A tyrosine on a loop, followed directly by a proline, is the most distinctive feature of this site on a DUF4145 domain-containing protein from Enterobacterales. Its broad aromatic face offers a binder something to stack against, and its hydroxyl offers a hydrogen bond. Nearby strands present a greasier surface, and a helix contributes an acid.

Target sequence: MDRKKLTSYFSLIESIPWLCPTCKSGTLEIIESSLYKEITQESHAILARYEQWIPEEIMYRYSCMFRCRDHSCNEIIASSGIGFIGIIGYKPDDDGGYPDPIYDDHFIPKYFEPALKLISVPESCPDSVSESLNDSFKLFFSSPSSAANNIRIAVERLLTELGVPDKTAQGGFIKLHNRIEQIPSDYKIFKDALLAIKWNGNAGSHQGGTQLSVDDVIDIYEIIEDVLKKIYDSDQDRIAEIIARINKNKGPGE

Starting binder, a 65-residue minibinder: MATEEEKEALAEYLKAYFEEHGYDEGAEFVEDFVDKSDDPDLNDVAIMVLELAAVEARVKRLRNQ

Computed backbone of the complex, before any changes:
Amino acid sequence: MDRKKLTSYFSLIESIPWLCPTCKSGTLEIIESSLYKEITQESHAILARYEQWIPEEIMYRYSCMFRCRDHSCNEIIASSGIGFIGIIGYKPDDDGGYPDPIYDDHFIPKYFEPALKLISVPESCPDSVSESLNDSFKLFFSSPSSAANNIRIAVERLLTELGVPDKTAQGGFIKLHNRIEQIPSDYKIFKDALLAIKWNGNAGSHQGGTQLSVDDVIDIYEIIEDVLKKIYDSDQDRIAEIIARINKNKGPGE
Amino acid sequence: MATEEEKEALAEYLKAYFEEHGYDEGAEFVEDFVDKSDDPDLNDVAIMVLELAAVEARVKRLRNQ
Repeated sequence: MDRKKLTSYFSLIESIPWLCPTCKSGTLEIIESSLYKEITQESHAILARYEQWIPEEIMYRYSCMFRCRDHSCNEIIASSGIGFIGIIGYKPDDDGGYPDPIYDDHFIPKYFEPALKLISVPESCPDSVSESLNDSFKLFFSSPSSAANNIRIAVERLLTELGVPDKTAQGGFIKLHNRIEQIPSDYKIFKDALLAIKWNGNAGSHQGGTQLSVDDVIDIYEIIEDVLKKIYDSDQDRIAEIIARINKNKGPGE
Repeated sequence: MATEEEKEALAEYLKAYFEEHGYDEGAEFVEDFVDKSDDPDLNDVAIMVLELAAVEARVKRLRNQ
């Protein structure tokens, strides 16, 4: 799923930006009768205290259901989060004055059940690694830093699958940095990528330091997706075989 | 008084500026532009682009919380 969609909002009048997490290809629609939204207690207080208010001061919470539009899938998805009303554009003013703003809801999900599939994970990826990634998908919209922590756990589990020990002979845990430094020679090409995930993930763990943005977490997802595809994607192996066959034959053939 | 062509060129330039430099630098640039410009039509365009960028920045901020 691309970065623009992962950082997007949804509205009632525009198409829903995310795909069905079950079939991974179906578009979603909101079940409008399931939508409930109500302004926050703080927003009620602002409206009661002030003769004038600005839209930024008014927030609401929502819950709703989405339906997968693919009738062979027909999945139901529960969602909740926050929102506000903001400008999406302007209408021309026929009198030559300042153009009239167009407003719409900006629903910002914090939760989906089932969780959205944020990256493509190869089918041959070990379950221990994919389970940690699935946990990160559950957390991404509500806690990007917690999602990043689970991506780091996926890296730890990947290193275990590649034969890198997690404990010393004495039984003490080996730090992630040192595990990455021990990666087998066949996989050394991924060392810099895994170090990048470690550095961004560590920033998300520190309270009061540099805060991890949603964009930083998406960077980590893009890196781990590329690493897993290069290690576990059988289509990459098949394409390499096709290229080798063509180059060997200097043309089409067997 | 600005032409429609000048308004469109400014809008495209500012949108690209916000994409390249981010909201904080873009907002500072627009504020400086409006402070120094005496063309109300171009100033209206700059403010409209800023207001759209502010909504997008708010979505990102709320996503990060």

The tyrosine is target Tyr98. In the starting model, one binder helix crossed the site. Its Asp44, Met48 and Glu51 met Tyr98, while Leu52 and Val55 covered strand residues around Ile87. Further along, Val59 and Leu62 lay over Phe84 and Ile108, Lys60 paired with the acid Asp215, and Arg63 and Asn64 reached the loop and helix residues beyond. The structures and the binding outcomes described here were all computed, not measured. Whether any of these designs really binds is unknown.

The first design carried Met48Tyr. Met48 of the binder had rested on target Tyr90, Tyr98 and Pro99. This design ranked lower than the reference, which stayed the starting binder. Tyr48 only grazed Ile88, and neighboring Asp44 and Leu52 also gave up contacts. The likely reason is that the new ring failed to replace the methionine's cover over the tyrosine-proline loop.

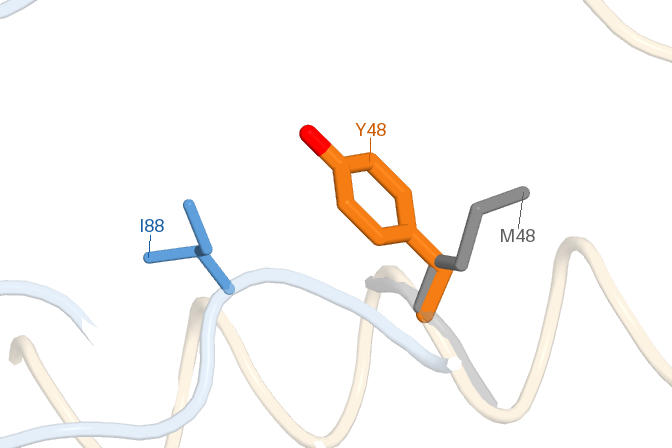
Met48Tyr in close-up, with the old side chain in gray, the new one in orange and target Ile88 in blue, the old binder being laid onto the new pose. Dashes in these pictures mark polar contacts in a single prediction; only those that persist from model to model count as bonds in the text.

The next design combined Glu51Trp, Arg58Lys and Gln65Arg. Glu51 had hydrogen-bonded to target Tyr90 and Tyr98, Arg58 had hydrogen-bonded to the backbone of Glu56 and lain against Phe84, and Gln65 had only brushed Lys110 and Ser142. The design came out ahead in the prediction, and all three changes went into the new reference. Trp51 now covered Ile87, Tyr98, Pro99, Asp100 and Pro101, while Lys58 kept both the backbone bond and Phe84. The large aromatic surface of Trp51 probably helped, but the three changes were not separated.

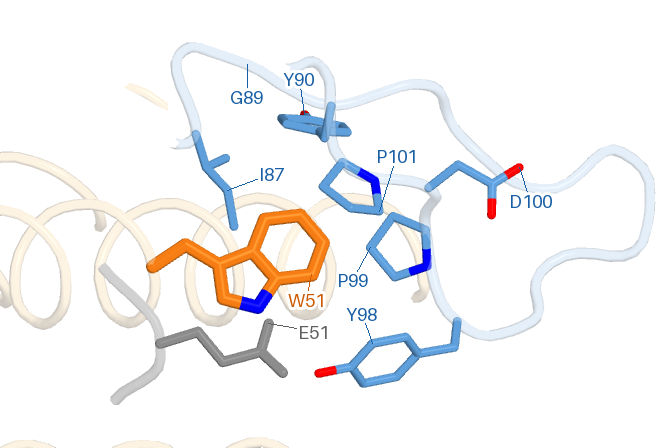
Glu51Trp in close-up, with target Ile87, Gly89, Tyr90, Tyr98, Pro99, Asp100 and Pro101.

Val55Tyr and Lys58Asn were then made together. Val55 had sat against target Phe84 and Gly86, and Lys58 held the Glu56 backbone and Phe84. Predicted binding was greatly reduced, and the reference stood. The model gave no trustworthy placement, so there were no new contacts to read. Tyrosine is much bulkier than valine, and asparagine is shorter than lysine and uncharged; either could have been to blame.

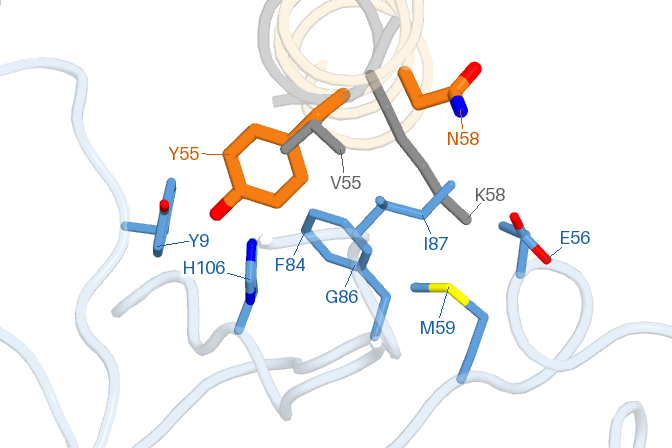
Val55Tyr and Lys58Asn in close-up, laid onto the earlier design's pose, with target Tyr9, Glu56, Met59, Phe84, Gly86, Ile87 and His106.

Another design paired Asp44Trp with Arg63Trp. Asp44 had touched target Tyr90 and Pro99; Arg63 had hydrogen-bonded to the backbone of Ser8 and Pro109 and lain against Ile108 and Phe141. The pair underperformed the reference in silico and was dropped. Trp44 reached Tyr98 and Pro99, and Trp63 gathered Thr7, Ile108, Phe140, Phe141 and Val214 while bonding to the backbone of Thr7 and Ser8. Yet Trp51 lost Tyr98 and Asp100, which may have cost more than the new tryptophans brought.

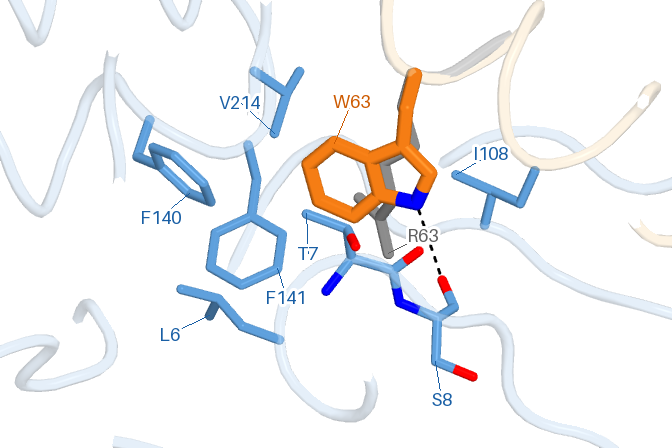
Arg63Trp in close-up, with target Leu6, Thr7, Ser8, Ile108, Phe140, Phe141 and Val214.

Lys58Phe changed position 58 alone, where lysine bonded to the backbone of target Glu56 and rested on Phe84. Predicted affinity fell sharply, and the reference was kept. No dependable pose emerged. Phenylalanine has neither the charge nor the hydrogen-bonding ability of lysine, a plausible cause of the loss.

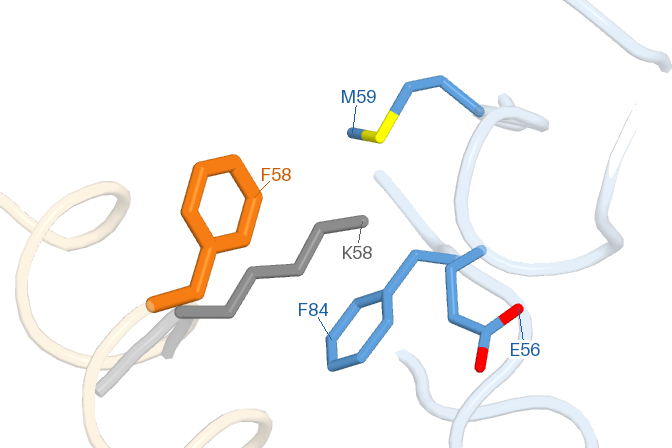
Lys58Phe in close-up, laid onto the earlier design's pose, with target Glu56, Met59 and Phe84.

Phe29Val and Val55Gln came next. Phe29 had no lasting contact with the target, whereas Val55 lay on Phe84 and Gly86. Predicted binding was essentially unchanged, and neither change was carried forward. Gln55 kept both neighbors and added a hydrogen bond to the backbone of Ile87, and Trp51 gained one to Tyr98, but Leu62 lost Phe84. These gains and losses may have offset each other.

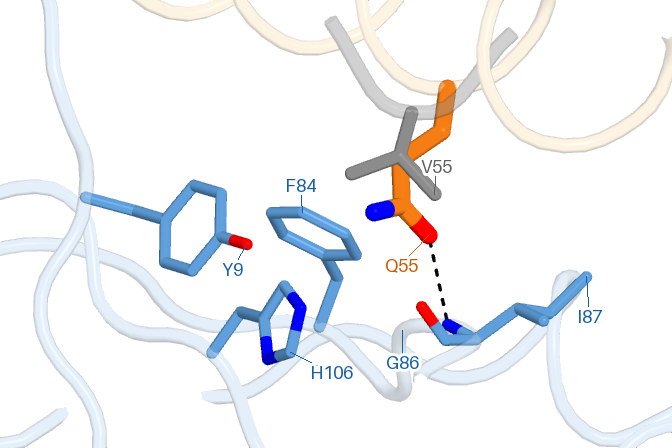
Val55Gln in close-up, with target Tyr9, Phe84, Gly86, Ile87 and His106.

Met48Tyr was then tried again, now on a reference holding Trp51, Lys58 and Arg65. Here Met48 touched target Ile88, Gly89 and Tyr90. This time the change outperformed the reference in silico and became part of it. Tyr48 kept those three neighbors, added Ile87, and hydrogen-bonded to the backbone of Ile88. Unlike in the first attempt, the tyrosine was well engaged, which probably explains the different result.

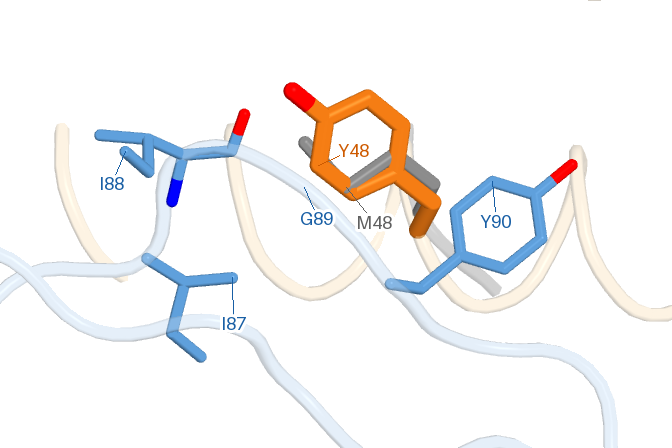
Met48Tyr in close-up, with target Ile87, Ile88, Gly89 and Tyr90.

Arg63Ile was made alone. Arg63 had bonded to the backbone of target Ser8 and Pro109 and touched Ile108 and Phe141. The design ranked lower, leaving the reference as it was. The binder took up a different pose, in which Ile63 met Ile39 and Ile58 instead. Why isoleucine went with that shift is not clear from the contacts.

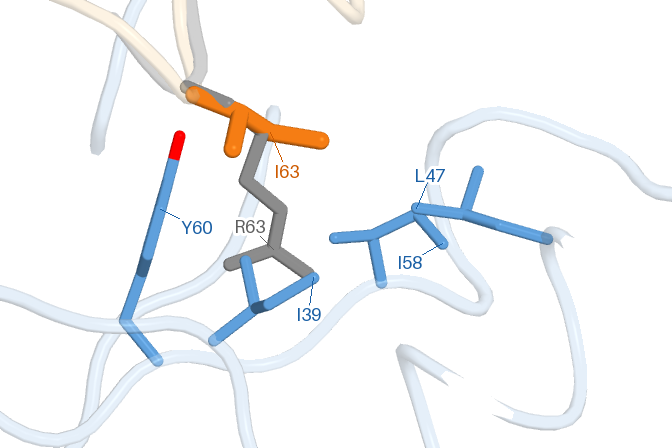
Arg63Ile in close-up, the old binder laid onto the new pose, with target Ile39, Leu47, Ile58 and Tyr60.

Lys58Leu returned to the lysine that bonded to the backbone of target Glu56 and lay along Phe84. The design fell far behind in the prediction and was set aside. Again the model settled on no reliable pose. Leucine, like phenylalanine, is uncharged and cannot make the lysine's hydrogen bond, which fits the repeated failure.

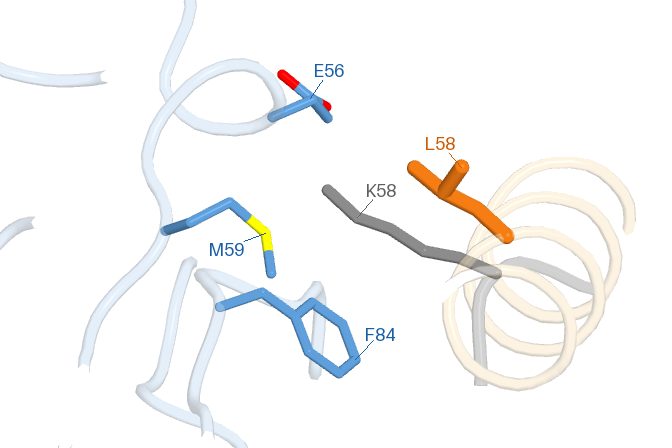
Lys58Leu in close-up, laid onto the earlier design's pose, with target Glu56, Met59 and Phe84.

Val59Ile and Arg63Glu were combined. Val59 had sat on target Phe84 and Ile108, and Arg63 on Ile108 and Phe141, with its bonds to the backbone of Ser8 and Pro109. Predicted binding was reduced, and the reference held. Ile59 added Tyr9 to its neighbors, but Glu63 was left with Thr7 alone, and Asn64 lost both Ser213 and its bond to the Val214 backbone. The losses at 63 and 64 probably outweighed the gain at 59.

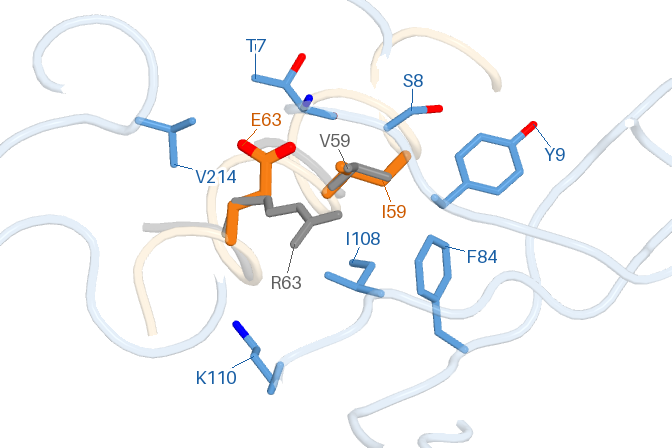
Arg63Glu and Val59Ile in close-up, with target Thr7, Ser8, Tyr9, Phe84, Ile108, Lys110 and Val214.

A triple design brought Tyr48Asn, Arg63Asn and Asn64Ile. Tyr48 had covered target Ile87 through Tyr90, Arg63 had held the Ser8 and Pro109 backbone, and Asn64 had touched Ser213 and bonded to the backbone of Val214. It ranked far lower, and none of the three was kept. With no credible pose, the contacts cannot say which change mattered most, though swapping Tyr48 for a small polar residue gave up a large aromatic surface.

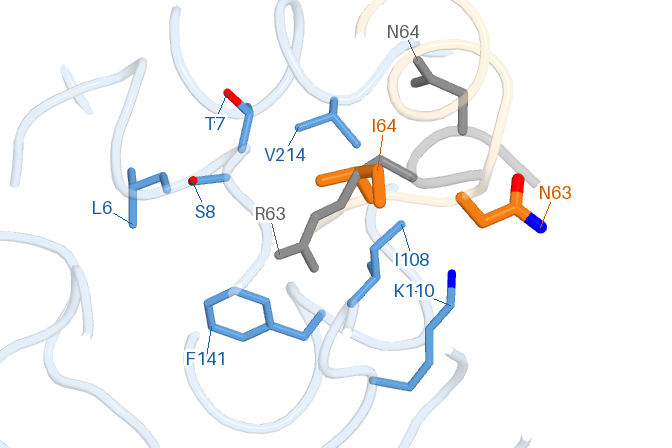
Arg63Asn and Asn64Ile in close-up, laid onto the earlier design's pose, with target Leu6, Thr7, Ser8, Ile108, Lys110, Phe141 and Val214.

Trp51Tyr, Arg63Ile and Asn64Asp formed the following design. Trp51 had spread over target Ile87 and Tyr98 through Pro101; Arg63 and Asn64 had their contacts as before. Predicted affinity dropped heavily, and the reference remained. Tyr51 touched only Tyr98, Asp64 had no stable partner, and Ile63 again met Ile39 and Ile58 in a different pose. That recurrence suggests Arg63Ile contributed to the shift, but the size of the drop cannot be assigned to one change.

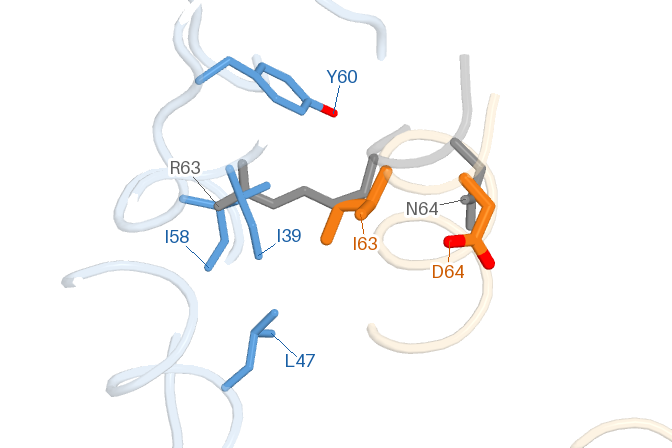
Arg63Ile and Asn64Asp in close-up, the old binder laid onto the new pose, with target Ile39, Leu47, Ile58 and Tyr60.

Tyr48Glu, Trp51Glu and Val55Gln followed. The two aromatic residues had their broad contacts from target Ile87 to Pro101, while Val55 now touched only Phe84. The design came out far behind, and the reference did not change. Glu48 kept just Tyr90, and Glu51 made only a hydrogen bond to Tyr90. Gln55 did gain Gly86 and hydrogen bonds to the Ile87 backbone and His106. Losing two aromatic surfaces probably swamped that gain.

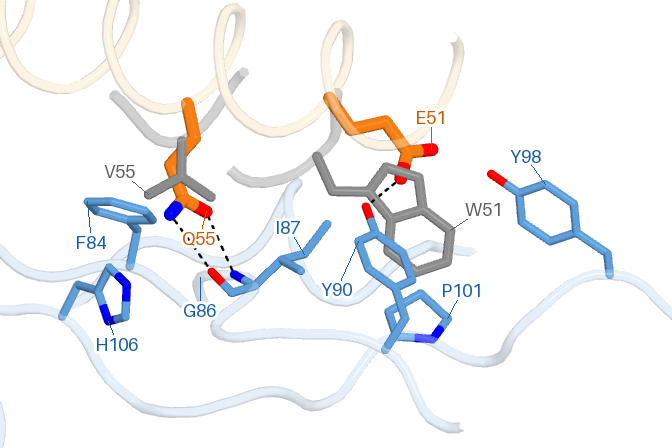
Trp51Glu and Val55Gln in close-up, with target Phe84, Gly86, Ile87, Tyr90, Tyr98, Pro101 and His106.

Val55Gln was next joined with Arg63Met. Val55 had touched target Phe84; Arg63 had bonded to the Ser8 and Pro109 backbone and lain on Ile108 and Phe141. Predicted binding was improved, and both changes entered the reference. Gln55 made the same contacts as in the previous design, and Met63 lay against Thr7, Phe140, Phe141 and Val214. Trp51 also gained a hydrogen bond to Tyr98. Greasy methionine suits the two phenylalanines, but the share of each change is unknown.

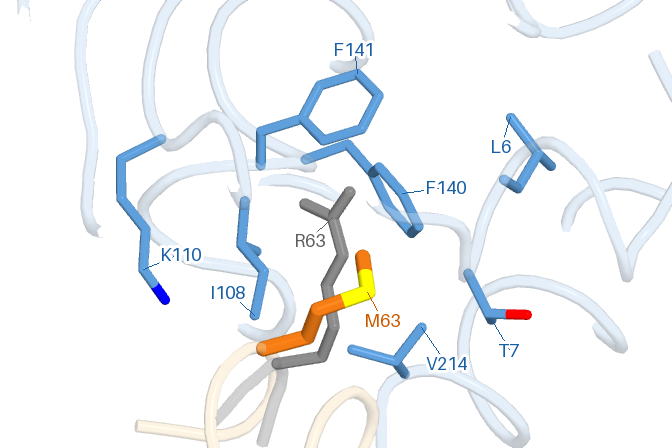
Arg63Met in close-up, with target Leu6, Thr7, Ile108, Lys110, Phe140, Phe141 and Val214.

Tyr48Met and Lys60Glu were made together. Tyr48 had covered target Ile87 through Tyr90 and bonded to the Ile88 backbone, and Lys60 had touched Thr7 and formed a salt bridge with Asp215. The design ranked lower and was not adopted. Met48 kept only Gly89 and Tyr90, and Glu60 sat close to Asp215. Two negative charges near each other probably repelled, though the loss at 48 may have counted too.

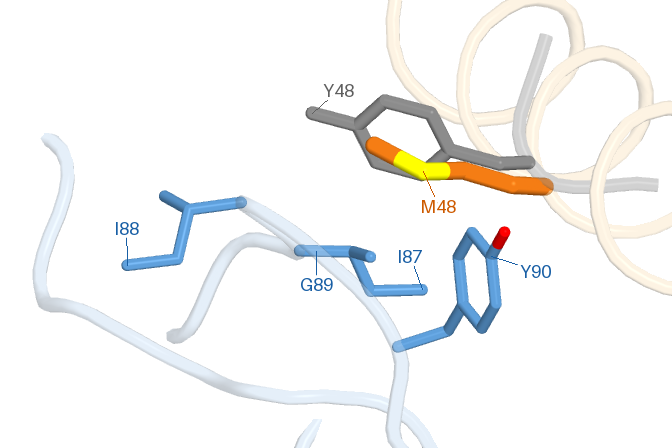
Tyr48Met in close-up, with target Ile87, Ile88, Gly89 and Tyr90.

Trp51Phe was paired with Lys58Arg. Trp51 had covered target Ile87 and Tyr98 through Pro101 and hydrogen-bonded to Tyr98, while Lys58 held the Glu56 backbone and Phe84. The pair underperformed badly in silico, so the reference stayed put. Phe51 kept only Ile87 and Pro101, whereas Arg58 preserved the contacts of the lysine. The smaller ring's lost contacts are the likelier cause, but the pair was not split.

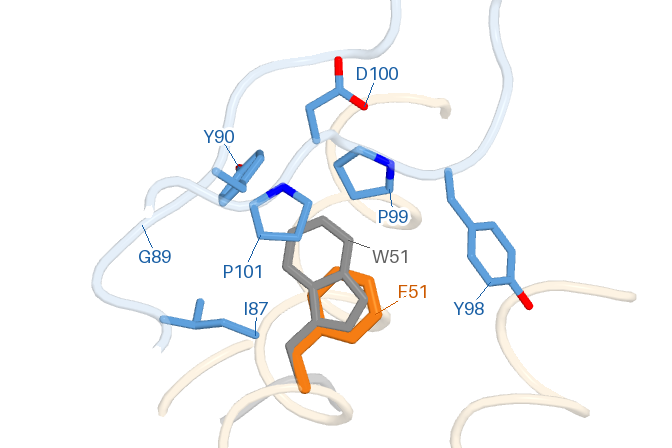
Trp51Phe in close-up, with target Ile87, Gly89, Tyr90, Tyr98, Pro99, Asp100 and Pro101.

Leu62Lys changed a single residue. Leu62 had sat among target Met59, Ile82, Phe84 and Ile108, and its backbone had hydrogen-bonded to Lys110. Predicted affinity fell steeply, and the change was rejected. The model offered no convincing pose. A charged lysine is poorly suited to such greasy surroundings, which probably accounts for the loss.

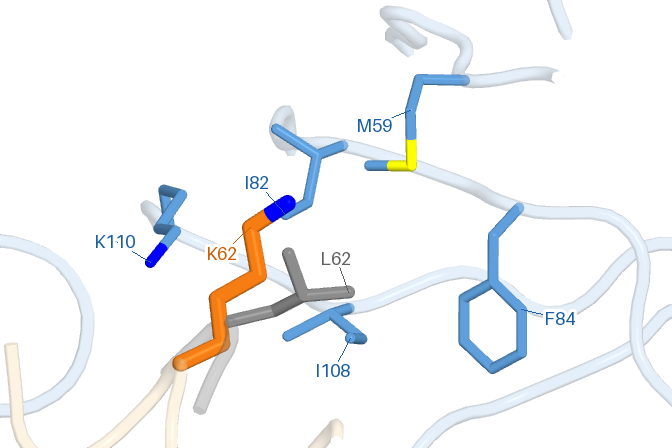
Leu62Lys in close-up, laid onto the earlier design's pose, with target Met59, Ile82, Phe84, Ile108 and Lys110.

The best design overall was therefore the reference carrying Met48Tyr, Glu51Trp, Val55Gln, Arg58Lys, Arg63Met and Gln65Arg. It ranked far higher than the starting binder, with a confidently modelled interface.

Best design: MATEEEKEALAEYLKAYFEEHGYDEGAEFVEDFVDKSDDPDLNDVAIYVLWLAAQEAKVKRLMNR

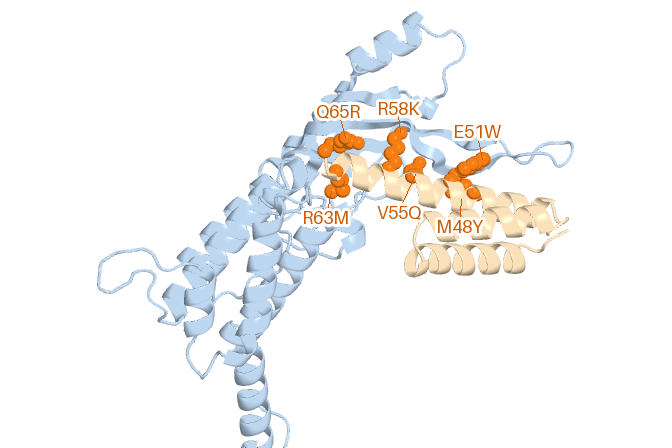
The whole final complex, with the target in pale blue, the binder in pale orange and the side chains that differ from the start as orange spheres.

Taken together, the predictions favored one binder helix with a different chemistry at each stretch of the site. Against target Tyr98 to Pro101, they favored a large aromatic at binder position 51. Tryptophan arrived in a winning combination, and tyrosine, phenylalanine and glutamate each appeared in designs that fell far behind, always with other changes. Tyrosine at 48 suited Ile87 to Tyr90, but only once the changes at 51, 58 and 65 were in place; on the starting binder it lost ground.

In the middle of the helix, position 58 favored a lysine that bonds to the Glu56 backbone. Phenylalanine and leucine each failed badly there on their own, and arginine was never tested alone against lysine. Position 62 favored a greasy leucine among Met59, Ile82, Phe84 and Ile108, and a charge there is best avoided. At 55, glutamine could join Phe84 and Gly86 to the Ile87 backbone and His106, though its benefit showed only beside Arg63Met. Lysine at 60 suits Asp215, where an acid looks unwise.

Position 63 was the most delicate. Methionine, paired with Val55Gln, was the only replacement in a design that moved ahead. Isoleucine alone shifted the pose and ranked lower, and tryptophan, glutamate and asparagine appeared only in losing combinations. Asparagine at 64 is worth keeping for its bond to the Val214 backbone, since both designs that replaced it did much worse, although other changes came with them.